# Fitting a nanobody to the loops of a PEBP family protein

How does a binder grip a surface made mostly of loops, where greasy side chains lie among charged groups and exposed backbone? It must cover the nonpolar patches without stranding polar atoms that would otherwise bond to water. The target here is a PEBP family protein from Micrococcales, possibly a single domain of it, and the binder is a 126-residue nanobody. All structures and effects on binding come from computation, not measurement.

Target sequence: MSFDPYQRLPKLHDMTLTSEDFTDGGRLPPRSVMEELGGKDELPQLSWSNVPEGTKTFALTCLDPDAPTGSGFWHMSAFNIPASVTSIPGGAVRWDTIDWEAFGVTGEGQGPIFVGNSRNVAGFTGSRPPVGHGDHRYMFVVHALDTELALGPDATPEQVGMNLFNHAIGRGRITGIFGR

Starting nanobody: QVQLQESGGGLVQAGGSLRLSCAASERNFRGYSVGWFRQGPGKEREFAAAILPSGGKTYYADSVKGRFTISRDNDKNTVYLQMNSLKPDDTAVYYCAALLNAQRRYLTQEKYYRYWGQGTQVTVSS

A model of the two together, with the target as the first chain:
């Protein structure tokens, strides 16, 4: 029986989160596997809809709750994505690169921040579950917020999570699985 | 822990050139933005140049734009600062520092840089 880290959180407006690369509960796309295993360390394509009225920003995260760390593994944690952004092309984020224009950045204005993930990079770390562990879940979650968060790039995924608990007005999720 | 070590400082005549290097110990270094900051005599430390992890995007303070070029060699875990047309006002201790990938507005703010080198002295004589 697997723990669902979102089950006991406040009920929020249900958003739809989908991907062109995989279906909910389906296998994570090869592009989103770590390069060491022949993948590309790429964030999959993501689209979301049914956005609640009053949304100013989005947060987008990827958590593996099955990682053998005692507290999971954050593959990505980002926030303050402009409300005008409702889809991200596949490969827009890697562990070493971010396509800022895909996240609505057009100049030196305010906008999205990626915090250090569990591999201590600002981006997306691909899947690399231990051999013999069975499938791990990779939970991609979008939150809608009616405000910008007053966090900087030095924040942690846990700090982002607490601010989402306090400020989010909508949530959508899609889960990919991968094992070896 | 990223450990950074600057090299290439020294004494140079005005109008001359110098290349600084910032070598890193961490194999994930290519995922970091790198900034160069400098502190002249009696002055506060100020931003000079920064480079994003991909190596394609660079940013410069107005005081060095056109004269300094930042670049990186990810195979060698090294970032370079090529300084041309040096002026006495460029005399400073130059520090390299590393920041996770972030938007340009954070690249000029030293408070967001987690890892710092010890600094290398550049002296430009008239």
């Amino acid at each position: 029986m697997s723990f669902d880290p979102y089950q006991r959180l406040p009920k929020l407006h249900d958003m739809t989160l989908t991907s062109e690369d995989f279906t909910d509960g389906g296998r994570l796309p090869p592009r989103s596997v770590m390069e060491e295993l022949g993948g590309k360390d790429e964030l999959p394509q993501l689209s979301w809809s049914n956005v609640p009225e009053g949304t100013k920003t989005f947060a987008l995260t990827c958590l593996d709750p099955d990682a053998p760390t005692g507290s999971g593994f954050w593959h990505m944690s980002a926030f303050n994505i402009p409300a005008s952004v409702t889809s991200i092309p596949g490969g827009a984020v890697r562990w070493d690169t971010i396509d800022w224009e895909a996240f609505g950045v057009t100049g030196e204005g305010q906008g999205p921040i990626f915090v250090g993930n569990s591999r201590n990079v600002a981006g997306f770390t691909g899947s690399r579950p231990p051999v013999g562990h069975g499938d791990h879940r990779y939970m991609f979650v979008v939150h809608a917020l009616d405000t910008e968060l007053a966090l900087g790039p030095d924040a942690t995924p846990e700090q982002v999570g607490m601010n989402l608990f306090n400020h989010a007005i909508g949530r959508g999720r899609i889960t990919g699985i991968f094992g070896r | 822990q990223v450990q950074l070590q600057e090299s290439g400082g020294g004494l140079v005549q005005a109008g001359g050139s110098l290349r600084l290097s910032c070598a890193a110990s961490e194999r994930n270094f290519r995922g970091y933005s790198v900034g160069w900051f400098r502190q002249g005599p009696g002055k506060e430390r100020e931003f000079a140049a920064a480079i994003l992890p991909s190596g394609g995007k660079t940013y410069y303070a107005d005081s060095v734009k056109g004269r300094f070029t930042i670049s990186r060699d990810n195979d060698k875990n090294t970032v370079y600062l090529q300084m041309n047309s040096l002026k006495p006002d460029d005399t400073a201790v130059y520090y390299c520092a590393a920041l996770l990938n972030a938007q340009r507005r954070y690249l000029t703010q030293e408070k967001y840089y987690r890892y710092w080198g010890q600094g290398t002295q550049v002296t430009v004589s008239s």

Residues are numbered sequentially along each chain, not by an antibody convention. Each mutant is compared with the parent sequence, meaning the best design up to that point.

## 1. R114S

What happens when the binder's CDR3 arginine 114 becomes serine?

Prediction: The replacement is expected to be harmless, with no clear gain. The arginine only grazes target N120 and D154, and serine makes no lasting contact. Binder Q103 and R105 also lose hydrogen bonds to the target backbone, at no apparent net cost. The long cation seems dispensable, and the parent sequence stays.

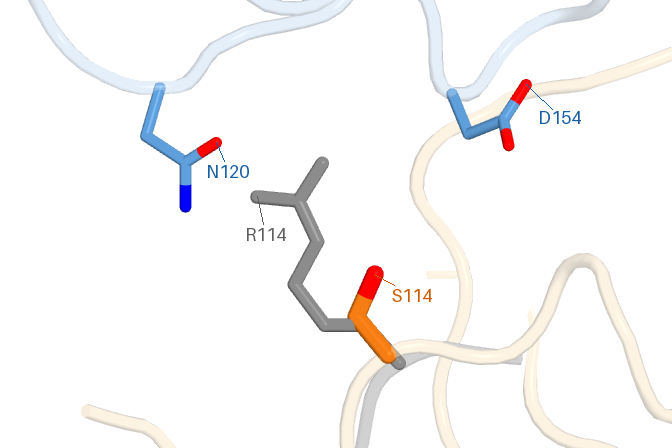
R114S beside target N120 and D154, with the old side chain gray, the new one orange and target residues blue. These views use one predicted model apiece and draw its polar contacts as dashes; some don't hold up in repeat predictions, and the text doesn't count them.

## 2. Y32S

How does the binder fare with serine in place of tyrosine 32 in CDR1?

Prediction: The calculation rates mutant and parent about equally. Tyrosine hydrogen-bonds to both the side chain and backbone of target N120, whereas the short serine has no steady partner. Binder L100 meanwhile trades contact with target V121 for A122. The contacts do not explain why the lost bonds cost so little. Y32 is retained.

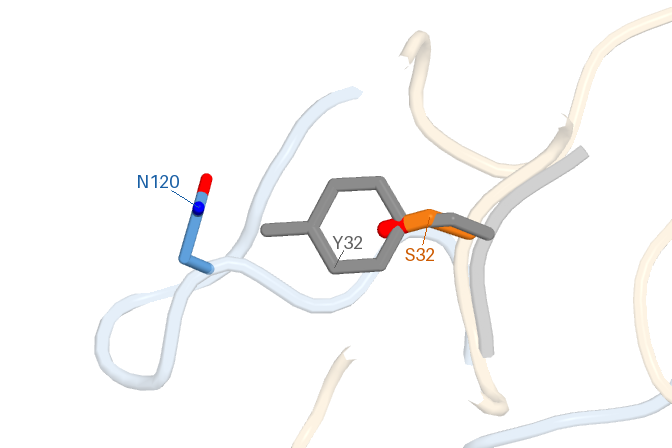
Y32S and target N120.

## 3. N28T

What follows from changing CDR1 asparagine 28 to threonine?

Prediction: N28T is predicted to improve binding. Asparagine merely brushes target W95 and R119, while threonine rests against target V121, plausibly because its methyl group suits a nonpolar neighbor. Binder L100 gains contact with target A122, and binder A102 with target P153, although binder Y32 and Q103 each give up a hydrogen bond. This mutant becomes the parent sequence.

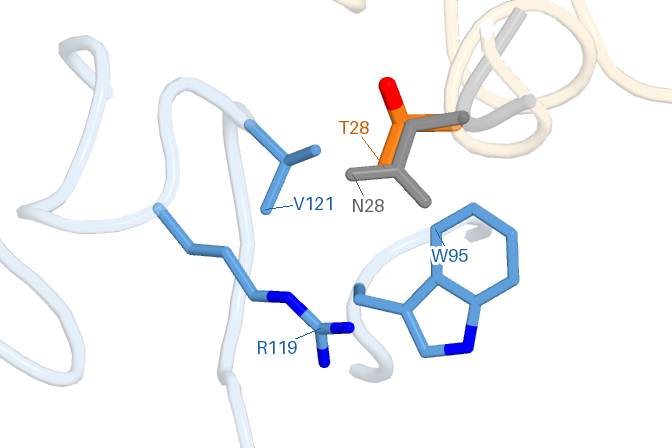
N28T with target W95, R119 and V121.

## 4. R105D

What is the effect of reversing the charge at CDR3 position 105?

Prediction: R105D is disfavored by the calculation and is not kept. Binder R105 hydrogen-bonds to the backbone of target G109; aspartate touches that glycine without bonding. Since mutant 1 loses the same bond harmlessly, the cause may instead be the negative charge placed near target E108.

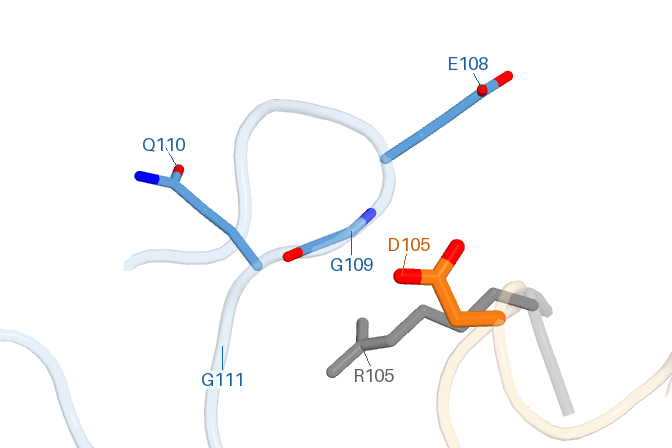
R105D alongside target E108, G109, Q110 and G111.

## 5. Y32N

How does asparagine compare with tyrosine at CDR1 position 32?

Prediction: This mutant is expected to be a much weaker binder. Asparagine loses the tyrosine's hydrogen bond to the backbone of target N120 and finds no stable substitute. Binder T28 also leaves target V121, and binder R30 loses its salt bridge to target D96.

Serine is tolerated here in the starting sequence, so losing the tyrosine is not a sufficient explanation. The wider disturbance of CDR1 may matter more, or the position may be more sensitive once T28 is present. The parent sequence is unchanged.

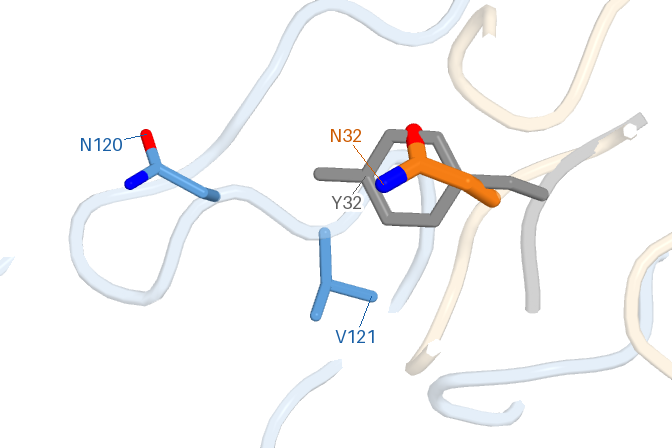
Y32N near target N120 and V121.

## 6. L100G and Y106E

What results from putting glycine at 100 and glutamate at 106, both in CDR3?

Prediction: The pair is predicted to be very harmful. In the parent, binder L100 lies against target G116, V121 and A122, and binder Y106 against target I113 and P153. The mutant has no reliable docked arrangement, so its contacts cannot be read. Removing a leucine and exchanging an aromatic ring for a charge probably leaves these nonpolar patches uncovered, but neither replacement can be blamed individually. Both are dropped.

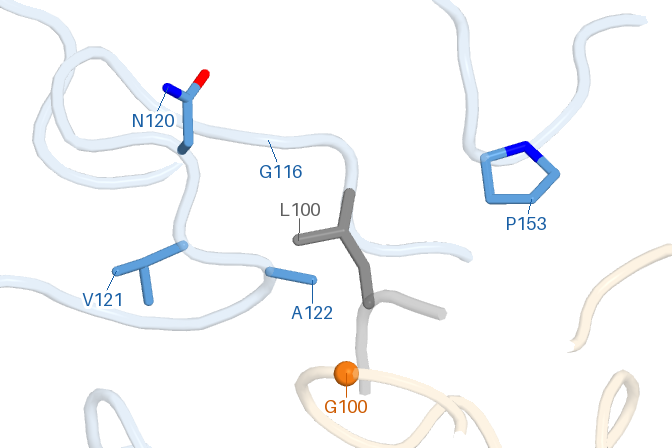
L100G with target G116, N120, V121, A122 and P153.

## 7. R30Y

What does tyrosine do in place of CDR1 arginine 30?

Prediction: R30Y is predicted to impair binding greatly. Binder R30 lies on target W95 and forms a salt bridge with target D96, despite the like charge of target R94 nearby. Tyrosine keeps the tryptophan contact but cannot supply the ion pair. Binder T28 and L100 also lose target V121, and binder Y32 loses its bond to the target N120 backbone. The attraction to the aspartate seems to outweigh the repulsion and may steady the neighboring contacts. R30 stays.

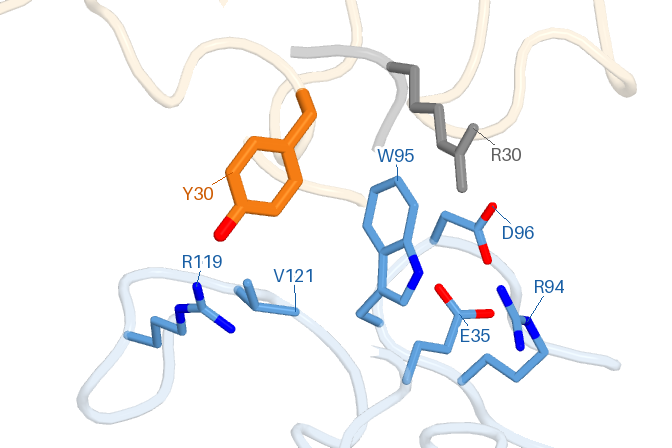
R30Y among target E35, R94, W95, D96, R119 and V121.

## 8. Q103V

How does the calculation judge valine for glutamine at CDR3 position 103?

Prediction: Q103V is disfavored. Glutamine touches target W100 and V105 and hydrogen-bonds to the backbone of target P112. Valine exchanges these for contact with target I113, and the nanobody docks differently. Added hydrophobicity alone is apparently not enough, though the changed pose makes a local cause hard to assign. The parent sequence stands.

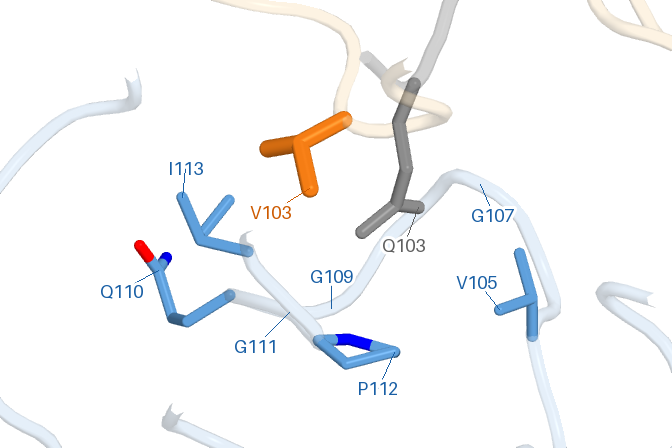
Q103V beside target V105, G107 and the stretch from G109 to I113.

## 9. Y32S and L100T

What happens when serine at CDR1 position 32 is combined with threonine at CDR3 position 100?

Prediction: A far weaker binder is expected, and neither replacement is kept. No trustworthy pose emerges to compare with the parent, where binder Y32 bonds to the target N120 backbone and binder L100 covers target G116, V121 and A122. Suspicion falls on threonine, which is shorter and more polar than leucine, because Y32S alone is harmless in mutant 2. That mutant lacks T28, however, so the comparison does not settle it.

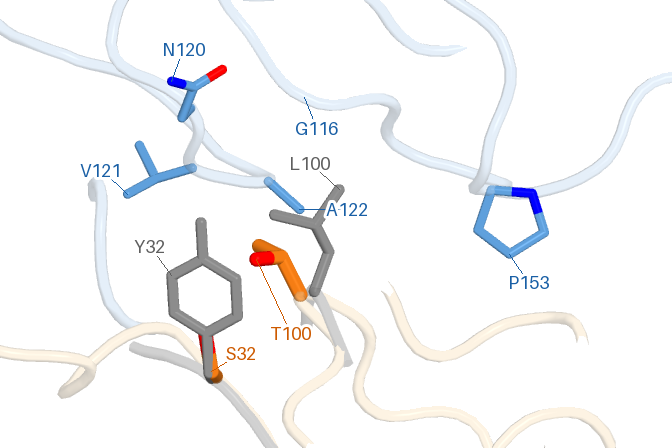
L100T and Y32S laid onto the parent's pose, with target G116, N120, V121, A122 and P153.

## 10. P53N

What comes of replacing CDR2 proline 53 with asparagine?

Prediction: The calculation strongly disfavors P53N. Proline scarcely reaches target D96, whereas asparagine hydrogen-bonds to its backbone. Binder Q103 gains a bond to the target G111 backbone but loses target V105, and binder L100 loses target A122. These exchanges do not readily explain so large a penalty; perhaps proline's ring holds CDR2 in a useful shape. P53 remains.

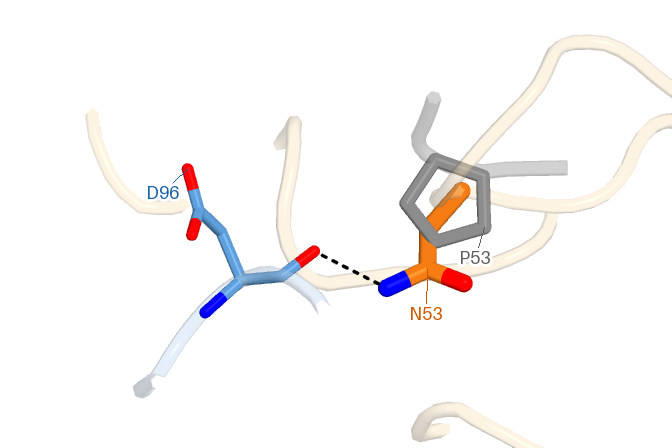
P53N and target D96.

## 11. Q103P

How does proline perform at CDR3 position 103?

Prediction: Q103P is predicted to be helpful. Proline gives up glutamine's bond to the target P112 backbone and its contact with target V105, but keeps target W100 and adds target I113. Valine reaches the isoleucine without the tryptophan, so touching both may be what counts. Proline also restricts the backbone, which could lower the cost of ordering the loop. The parent sequence now carries T28 and P103.

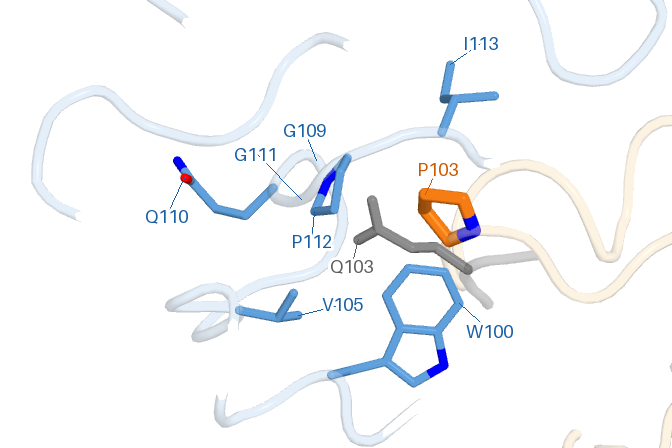
Q103P with target W100, V105 and G109 through I113.

## 12. A102V

What changes when CDR3 alanine 102 grows to valine?

Prediction: Binding is expected to stay about the same. Either side chain sits against target P153, so the extra methyl groups appear to fit without adding much. Binder R30 picks up a salt bridge to target E35, with no evident benefit. A102 is retained.

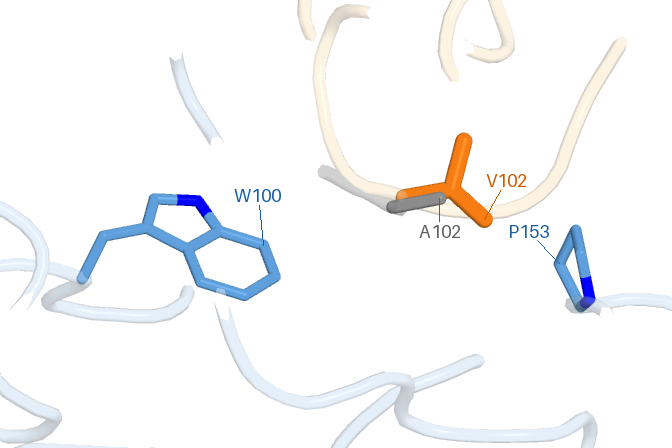
A102V with target W100 and P153.

## 13. P103G

What is the consequence of exchanging proline 103 in CDR3 for glycine?

Prediction: P103G is predicted to impair binding severely. Glycine holds neither of proline's partners, target W100 and I113. The losses spread along the loop: binder L100 leaves target G116, binder N101 leaves target I98, and binder R105 loses its bond to the target G109 backbone while gaining contact with target Q110. This fits a position that supplies both nonpolar surface and loop shape. Proline stays.

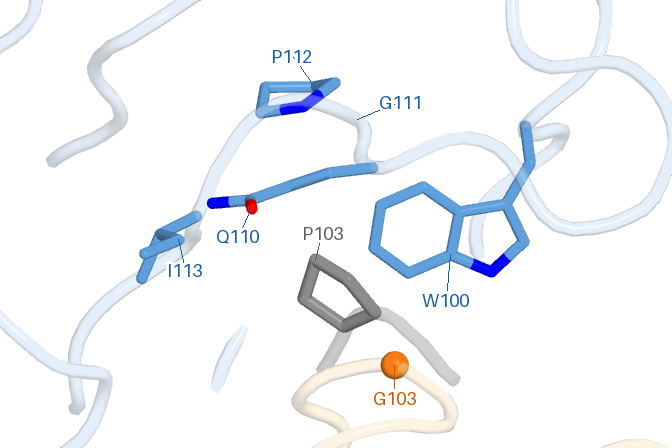
P103G with target W100, Q110, G111, P112 and I113.

## 14. L52R and R104V

How does the binder respond to arginine at CDR2 position 52 together with valine at CDR3 position 104?

Prediction: The double mutant is expected to be a stronger binder. Binder L52 has no persistent target contact, but the longer arginine reaches target W100, a helix residue whose aromatic face can suit a cation. Binder V104 still touches target E108, though without the salt bridge that R104 makes. That ion pair is evidently not essential in this combination, but the gain cannot be assigned to either replacement alone. Both enter the parent sequence.

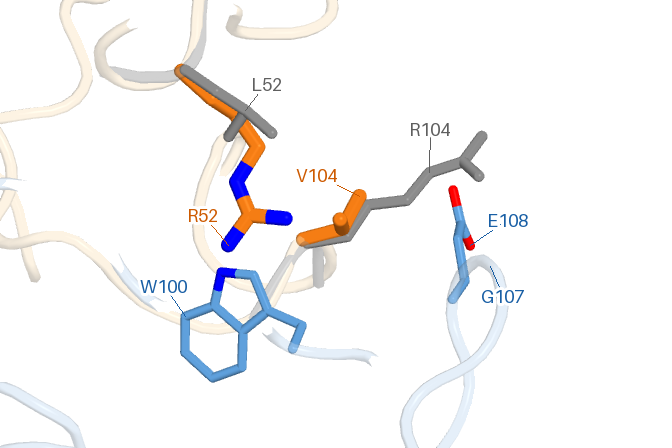
R104V and L52R with target W100, G107 and E108.

## 15. Y106R

What does arginine do in place of CDR3 tyrosine 106?

Prediction: Y106R is heavily disfavored by the calculation and is not kept. The tyrosine lies against target I113 and P153, while the mutant yields no dependable pose. A flexible, charged side chain is probably a poor substitute for a flat ring on this nonpolar patch. The result with glutamate in mutant 6 is consistent with this, although that mutant also changes L100.

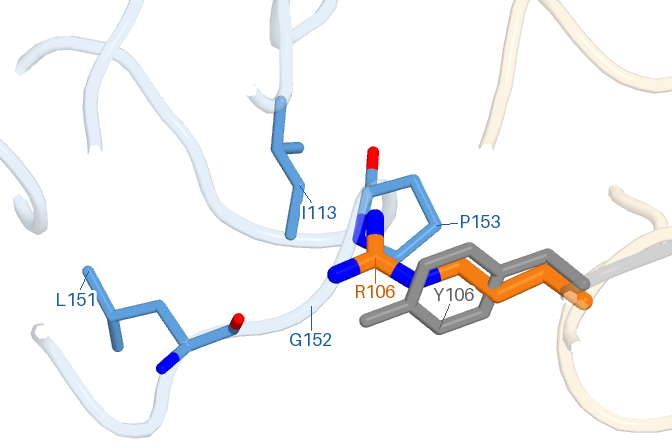
Y106R laid onto the parent's pose, with target I113, L151, G152 and P153.

## What this target asks of a binder

The best design is mutant 14, carrying N28T, L52R, Q103P and R104V. It is predicted to bind far better than the starting nanobody, and its interface is modelled with confidence.

Final sequence: QVQLQESGGGLVQAGGSLRLSCAASERTFRGYSVGWFRQGPGKEREFAAAIRPSGGKTYYADSVKGRFTISRDNDKNTVYLQMNSLKPDDTAVYYCAALLNAPVRYLTQEKYYRYWGQGTQVTVSS

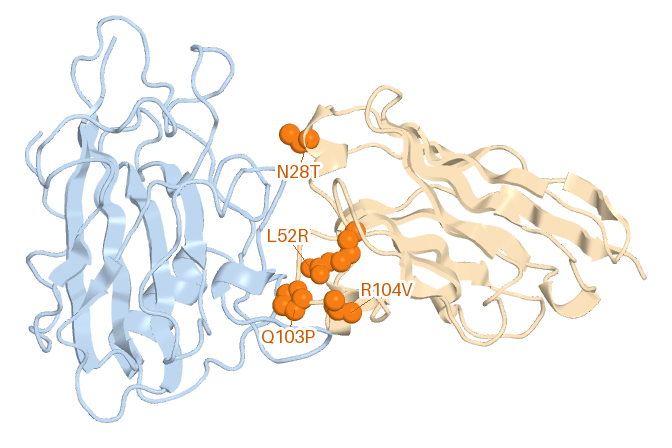
The final complex, with the target pale blue, the binder pale orange and side chains that differ from the start as orange spheres.

In the binder's CDR3, the predictions favor proline at 103 against target W100 and I113, and tyrosine at 106 against target I113 and P153. Leucine at 100 covers target G116, V121 and A122 and appears worth keeping, although it is only ever replaced alongside another residue. Binder N101 and Y112 add contact with target I98 and with target P153 and D154, respectively, but are untested.

In CDR1, they favor threonine at 28 against target W95 and V121, and arginine at 30 to pair with target D96. Tyrosine at 32, bonded to target N120, is the safest choice there. In CDR2, they favor keeping proline 53 and placing arginine at 52 against target W100, the latter tested only with valine at 104. Binder positions 102 and 114 tolerate the replacements tried.

The predictions argue against charge at binder position 106, aspartate at 105, glycine or valine at 103, tyrosine at 30, and asparagine at 32 or 53. Overall, they favor well-fitted nonpolar contacts, firmly shaped loops and the salt bridge to target D96 over simply adding hydrogen bonds.